# Designing a minibinder for a Myxococcia Roadblock/LAMTOR2 protein

A histidine, with a ring that can both pack against a partner and hydrogen bond to it, is the most distinctive residue of this site. It belongs to a Roadblock/LAMTOR2 domain-containing protein from Myxococcia, shown here as what may be a single domain. The binder is a helical minibinder of 63 residues.

Target sequence: MELEEILQALCGRVPEAIAAVLCDFEGELVVSARGEAQLPEGAEESLFDHVPRARRLTIPEPEYLLRLAAAEPCAILRMFHESGARIGLGALREIEVRYASVDMLVRQLSHEYYVVLFLRRPSLMALARHGLRAAGLAIEPHLA

Starting binder: SKGKEYLEKIKEAAKKEGIKIKHSDEKLEEWIKILEEDDPSLEVDLAEYIFKKYGKPIPKELQ

Computed backbone of the complex, before any changes:
Amino acid sequence: MELEEILQALCGRVPEAIAAVLCDFEGELVVSARGEAQLPEGAEESLFDHVPRARRLTIPEPEYLLRLAAAEPCAILRMFHESGARIGLGALREIEVRYASVDMLVRQLSHEYYVVLFLRRPSLMALARHGLRAAGLAIEPHLA
Amino acid sequence: SKGKEYLEKIKEAAKKEGIKIKHSDEKLEEWIKILEEDDPSLEVDLAEYIFKKYGKPIPKELQ
Repeated sequence: MELEEILQALCGRVPEAIAAVLCDFEGELVVSARGEAQLPEGAEESLFDHVPRARRLTIPEPEYLLRLAAAEPCAILRMFHESGARIGLGALREIEVRYASVDMLVRQLSHEYYVVLFLRRPSLMALARHGLRAAGLAIEPHLA
Repeated sequence: SKGKEYLEKIKEAAKKEGIKIKHSDEKLEEWIKILEEDDPSLEVDLAEYIFKKYGKPIPKELQ
């Protein structure tokens, strides 16, 4: 099964999936898939609070906004991984972030990649966590 | 199974609240099975998801 098909299946099996994105450890997009749920109305404006409205004309697409948001965990993952390694906690595996309207789940894969799953709230986080774990297992052979 | 019994409780409580669950029985059964196999205590998360979608509190009998 191709990487995009694996992410598409993840988005189809988890209710409220907005998107799933596979990134490398530098935050660069490898592949993505969209689910049926939409970003909340006005979500684009909150992502660009620091960018003047006139300059937003150069950042128009929802897919670009999701890619930008999916890259942000890269630094957080690196920071937590380094902290945990210093005190012997082992490798970081997962982060769950709850925003007001969206849940973001991040799973680190064994090959310096991570998958991000965005969910519209209210979401079924336990099922999402299960689905993301299964997708990670399916993706890993393709990254070796 | 305990998961199927709990799902029937969810459906019964939803009916009392006038909630028409939009997901098929097949989907709900699949979801409750996954949750039960992972950790039976997670079955309440399905109830939370369903009732929160309609802006209603989870009935006491499901907690």

The site combines helical target residues (G12, R13, A126, L127, H130 and R133) with loop residues (V14, P15, E16, P122, S123 and L124). All structures and binding changes here are computed, and none is measured in the lab. Each step makes one or two substitutions in the parent sequence, meaning the best design so far, and is compared with it. The starting binder has no reliable modelled position on the target.

## Helix 2 of the binder

Think of step 1, I to N at position 34, as a predicted downgrade to binding. A branched hydrophobic side chain on helix 2 becomes a small polar amide. Neither version docks convincingly, so no contact can account for the loss, and the parent sequence keeps I34.

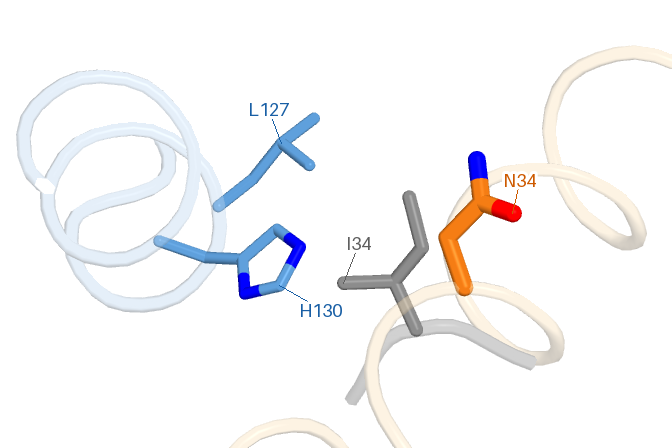
I to N at position 34 near target L127 and H130, with the old side chain in gray, the new one in orange and target residues in blue. Here and below, any dashes link polar atoms that lie close in one sampled model; only those that persist from model to model count as bonds in the text.

In step 2, predicted affinity following E to D at position 30 turns out lower. The substitution keeps the negative charge but shortens the side chain. Aspartate is generally less suited to a helix, which may matter, although the binder's placement is uncertain both before and after. E30 stays.

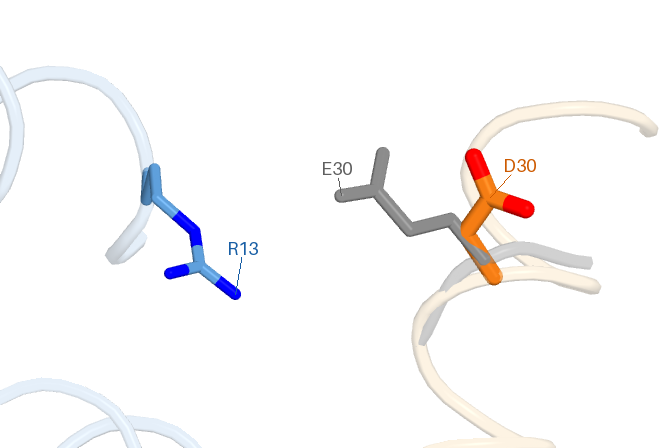
E to D at position 30, with target R13.

Step 3 concerns K to R at position 27, and modelled binding worsens. The positive charge remains, now spread over a broad guanidinium group. With no settled pose for either version, the cause is unclear, and the substitution is dropped.

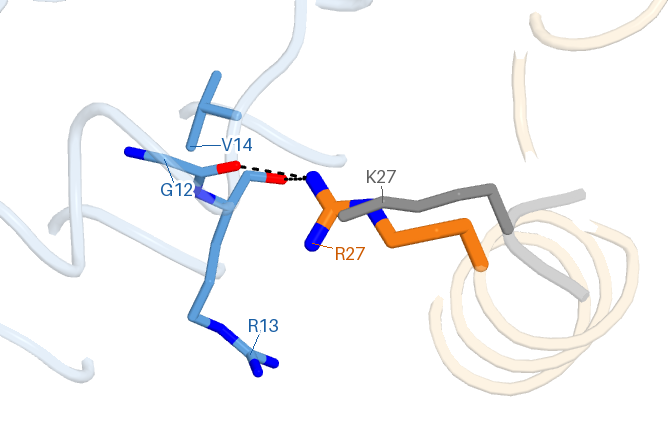
K to R at position 27, with target G12, R13 and V14.

## Helix 3 and outlying positions

If L to V at position 42 and K to V at position 52 are engineered into the binder, as in step 4, the target is expected to find it a looser partner. Both put a short, branched side chain on helix 3, and the second also removes a charge. The binder still lacks a dependable pose, and this step cannot separate the two effects. Neither is kept.

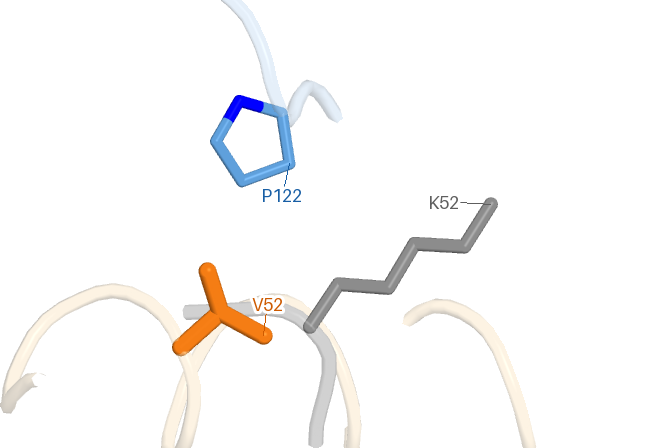
K to V at position 52, with target P122.

Think of step 5, E to K at position 12 of the binder, as roughly neutral for predicted binding. The new lysine on helix 1 makes no consistent contact with the target, which may be why reversing the charge matters so little. The parent sequence is unchanged.

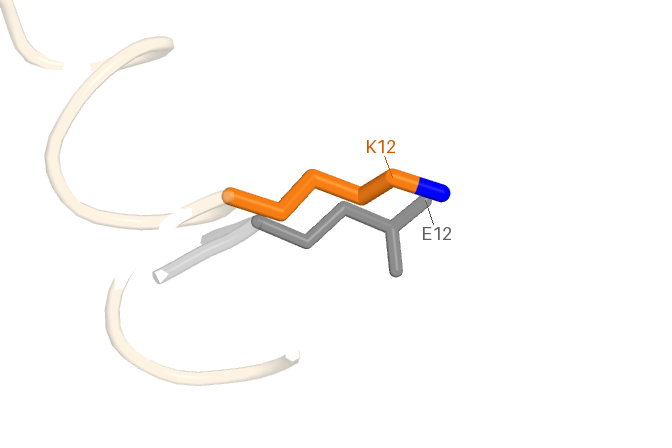
E to K at binder position 12, with no target residue close enough to draw.

Computed affinity following L to E at position 42, in step 6, turns out lower. An acid replaces a hydrophobic side chain near the start of helix 3. Neither version is placed with confidence, so contacts offer no explanation, and L42 stays.

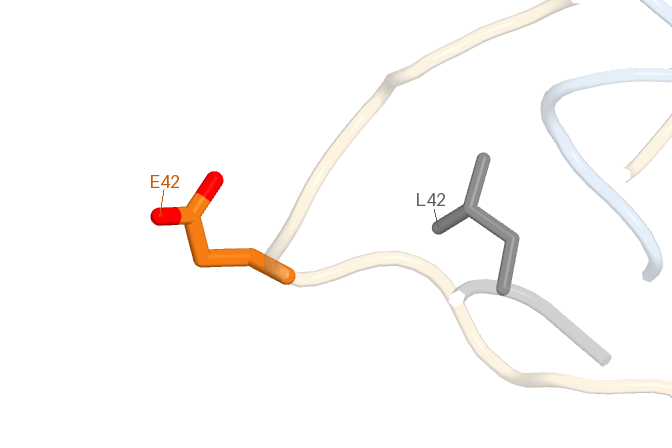
L to E at position 42, with the old binder laid onto the new pose and no target residue close enough to draw.

Step 7 takes K to V at position 52 by itself, and predicted binding holds about level. The valine rests against target P122, a reasonable nonpolar pairing that brings no clear gain, so it is not adopted. The result suggests that the loss in step 4 comes from the valine at position 42, or from the combination.

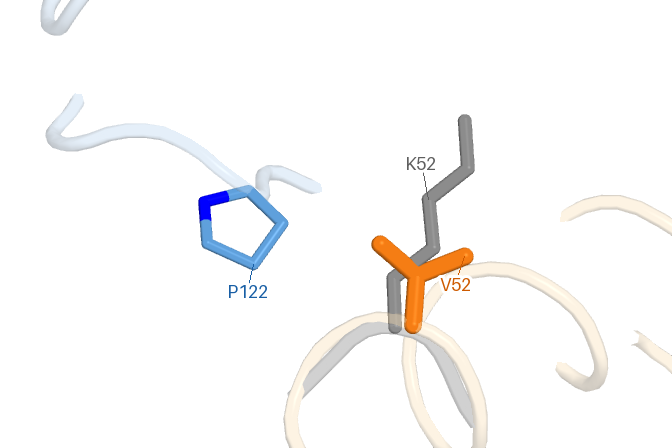
K to V at position 52, with target P122.

With I to L at position 58 in step 8, the target is expected to find the binder an essentially unchanged partner. The substitution only moves a branch point in a hydrophobic side chain, in the loop after helix 3. The docking remains uncertain, and I58 stays.

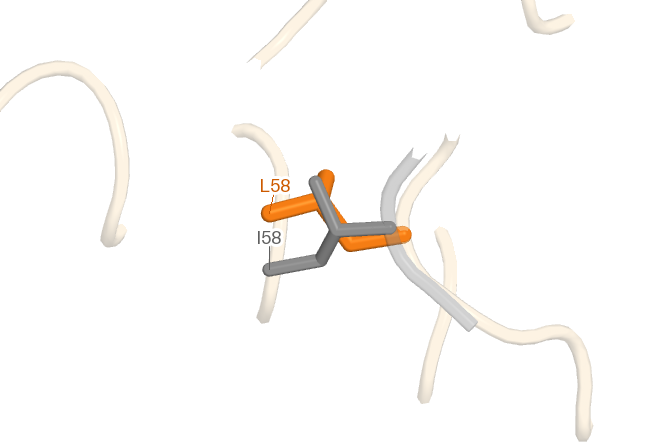
I to L at position 58, with no target residue close enough to draw.

Think of step 9, E to V at position 43, as a large upgrade to predicted binding. The binder now takes a defined pose, with helices 2 and 3 against the site, yet V43 itself has no lasting contact with the target. The effect is presumably indirect: losing a charge or adding a nonpolar group on helix 3 may steady the binder's own packing. V43 enters the parent sequence.

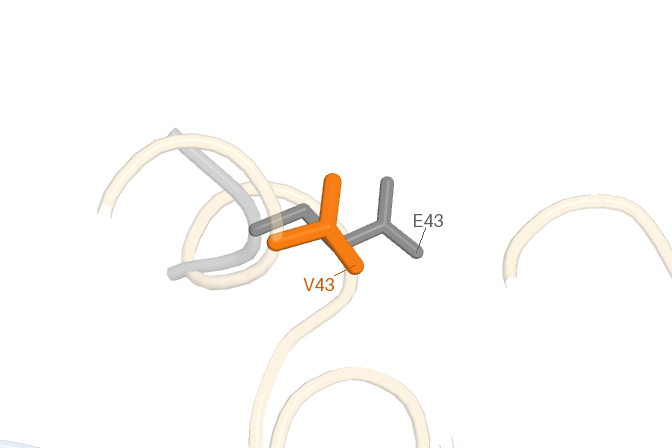
E to V at position 43, with no target residue close enough to draw.

## The surface facing the target's loops and L127

In step 10, predicted affinity following D to Y at position 45 and Y to W at position 49 turns out far lower. In the parent sequence, D45 only grazes target L124 and A126. Its helix 3 neighbor Y49 lies against target P15, E16, P122, S123 and L124, and hydrogen bonds to E16. With both side chains enlarged, the defined pose disappears. Crowding is plausible, but this step cannot assign it to either substitution, and both are discarded.

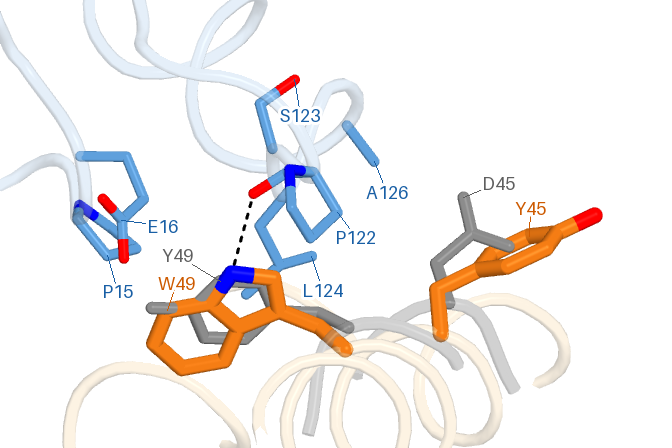
D to Y at position 45 and Y to W at position 49, with target P15, E16, P122, S123, L124 and A126.

Step 11 returns to K to R at position 27, now alongside V43, and modelled binding worsens. Lysine and arginine both hydrogen bond to the backbone of target G12, as expected of a donor facing a carbonyl. The contact is the same and does not explain the decline. The parent sequence keeps K27.

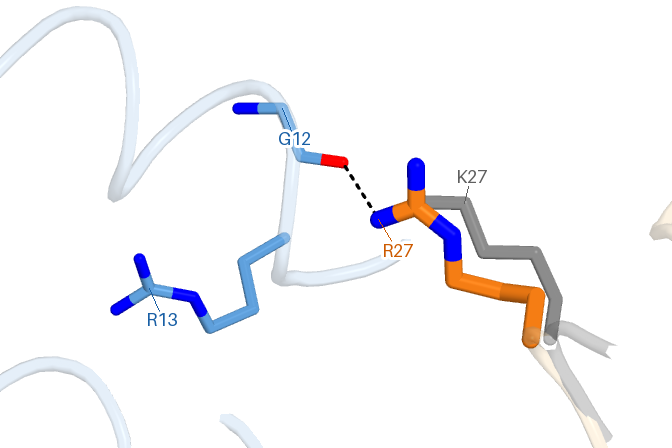
K to R at position 27, with target G12 and R13.

If Y to W at position 49 is made alone, as in step 12, the target is expected to find the binder a much looser partner. Tryptophan still covers target P15, E16, S123 and L124 and hydrogen bonds to E16. It trades packing on target P122 for a hydrogen bond to that residue's backbone, while binder L42 loses touch with target A126. The larger ring may shift helix 3 out of its best seating. This substitution is costly even without its partner from step 10, and Y49 stays.

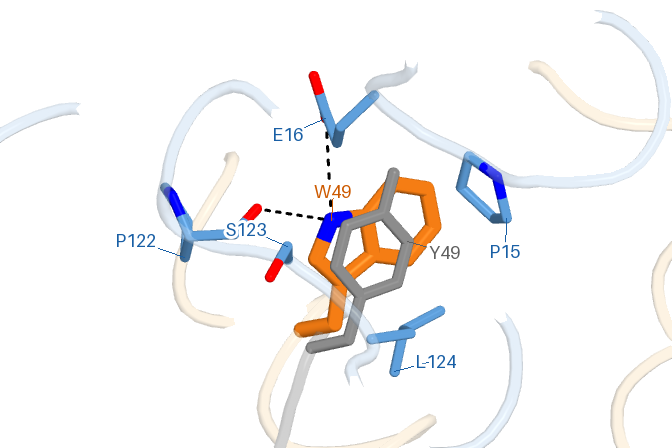
Y to W at position 49, with target P15, E16, P122, S123 and L124.

Think of step 13, I to K at position 34 with Y to R at position 49, as a severe downgrade to predicted binding. In the parent sequence, I34 lies against target L127 and H130 while Y49 spans the two loops. Both become long, flexible and positive, and the binder no longer docks reliably. Arginine could in principle pair with target E16, but it is probably a poor stand-in for a ring among prolines and leucine. The blame cannot be divided, and neither is kept.

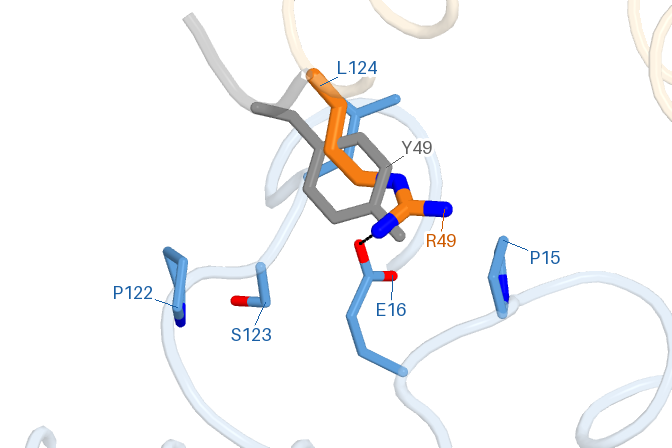
Y to R at position 49, with target P15, E16, P122, S123 and L124.

Computed affinity following L to W at position 42, in step 14, turns out lower. Both side chains lean on target A126, so the added bulk gains no new partner. Together with the valine and glutamate results, this suggests that leucine's size and nonpolar character suit the position. L42 stays.

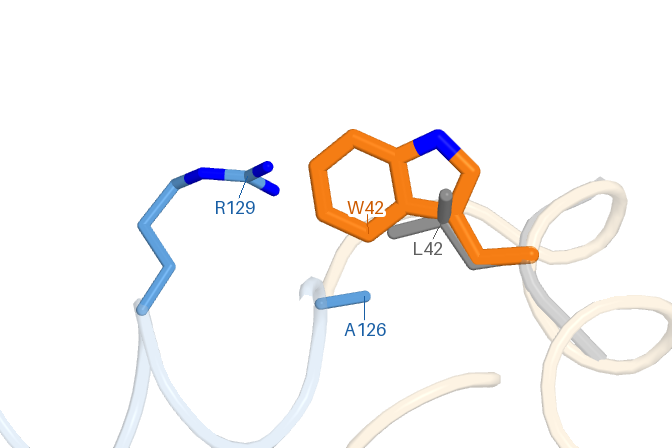
L to W at position 42, with target A126 and R129.

Step 15 pairs W to Q at position 31 with L to F at position 42, and predicted binding worsens sharply. W31 on helix 2 normally hydrogen bonds to the backbone of target R13 and packs against P15 and L127, while L42 meets target A126. The variant has no trustworthy pose. Glutamine can donate a hydrogen bond but lacks the broad ring, and phenylalanine may be too bulky, so either could contribute. Both are dropped.

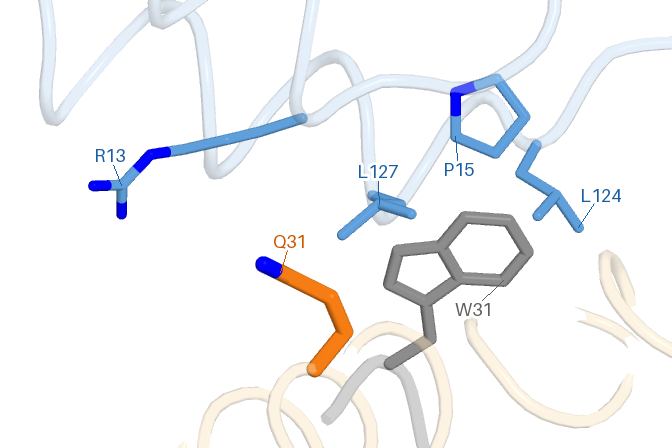
W to Q at position 31, with target R13, P15, L124 and L127.

Given L to Y at position 35 and D to E at position 45 in step 16, the target is expected to find the binder a far looser partner. Y35 keeps leucine's contacts with target A126 and L127 and adds L124. E45 leaves the aspartate's glancing contacts to pack on target M125 and hydrogen bond to its backbone. Binder W31 also gains target L124, and binder I34 and D38 gain target A126.

However, the hydrogen bonds from binder K27 and W31 to the backbone of target G12 and R13 are lost, as is the packing of binder L42 on target A126. The two larger side chains appear to push the binder into a different seating, where the new contacts do not repay the old. The parent sequence keeps L35 and D45.

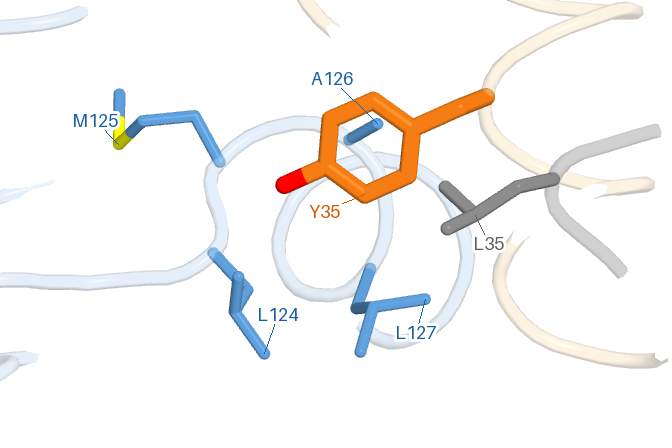
L to Y at position 35, with target L124, M125, A126 and L127.

Think of step 17, W to F at position 31 with Y to A at position 49, as a major downgrade to modelled binding. Phenylalanine cannot make tryptophan's hydrogen bond to the backbone of target R13. Alanine has neither the ring that covers the target's loops nor the hydroxyl for target E16. The pose becomes unreliable, with no way to apportion the loss, and both original residues stay.

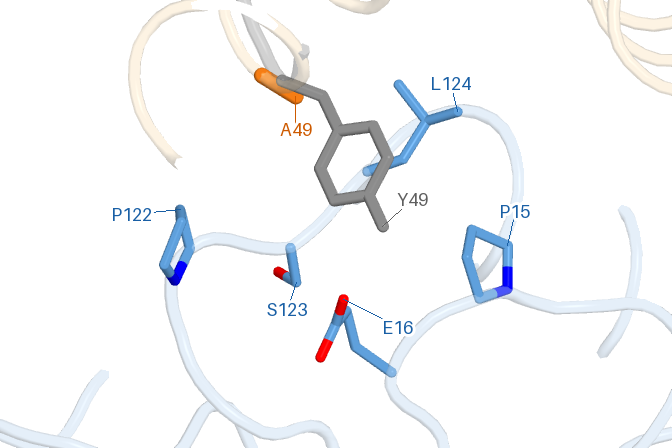
Y to A at position 49, with the variant laid onto the earlier design's pose and target P15, E16, P122, S123 and L124 drawn.

## Helix 2 and the loop before it

In step 18, predicted affinity following K to R at position 27 and I to N at position 34 turns out higher. R27 keeps the hydrogen bond to the backbone of target G12. N34 gives up isoleucine's contact with target L127 but stays against H130. Farther along helix 2, binder E37 now hydrogen bonds to target H130, and binder D38 packs on H130 and forms a salt bridge with target R133.

The smaller asparagine may let these acids approach the target's histidine and arginine. R27 alone is unfavorable in this same parent sequence (step 11), so the gain seems to need N34, whether by itself or as part of the pair. N34 is itself unfavorable in the poorly docked starting binder (step 1), so its value apparently depends on the background. Both substitutions are carried forward.

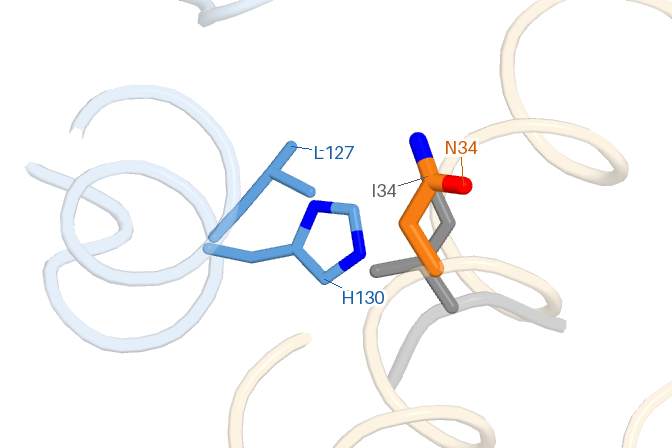
I to N at position 34, with target L127 and H130.

Step 19 concerns H to E at position 23, and predicted binding improves. In this loop before helix 2, neither residue makes a persistent contact with the target, so contacts do not explain the gain. An acid near the start of a helix can stabilize it, which is one possible reason. E23 joins the parent sequence.

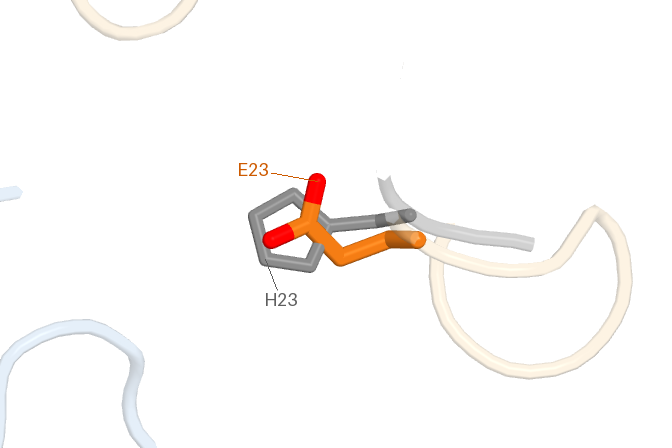
H to E at position 23, with no target residue close enough to draw.

## The modelled complex

The best design overall carries E23, R27, N34 and V43. It is predicted to bind far better than the starting binder, and its interface is modelled with confidence.

Final binder: SKGKEYLEKIKEAAKKEGIKIKESDERLEEWIKNLEEDDPSLVVDLAEYIFKKYGKPIPKELQ

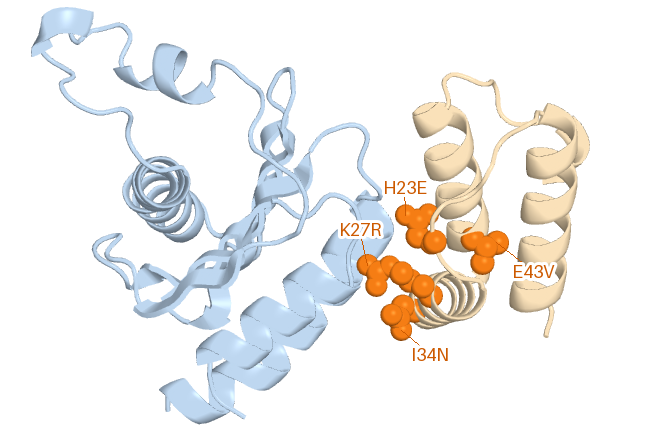
The whole final complex, with the target in pale blue, the binder in pale orange and the side chains that differ from the start as orange spheres.

## What the target wants

The predictions favor an aromatic residue on each contacting helix. W31 covers target P15 and L127 and hydrogen bonds to the backbone of R13, although it is only ever replaced together with another residue. Y49 spans the target's two loops and hydrogen bonds to E16, and even tryptophan is a poor replacement. Beside these rings, binder L35 meets target A126 and L127, and binder L42 and D45 also rest on A126, where moderate size seems to fit best.

Around this center, the models favor polar side chains. Binder R27 donates a hydrogen bond to the backbone of target G12, K52 lies along target P122, and K53 forms a salt bridge with target E16. Binder N34 packs on target H130 and hydrogen bonds to it through its own backbone, while the acids E37 and D38 engage target H130 and R133. Away from the contacts, valine at position 43 and glutamate at position 23 are both favored.

The predictions argue against replacing Y49 or L42, giving up W31, enlarging positions 35 and 45 together, or introducing R27 without N34. They also give no reason to seek extra contacts at the expense of the existing seating against target G12, R13 and A126.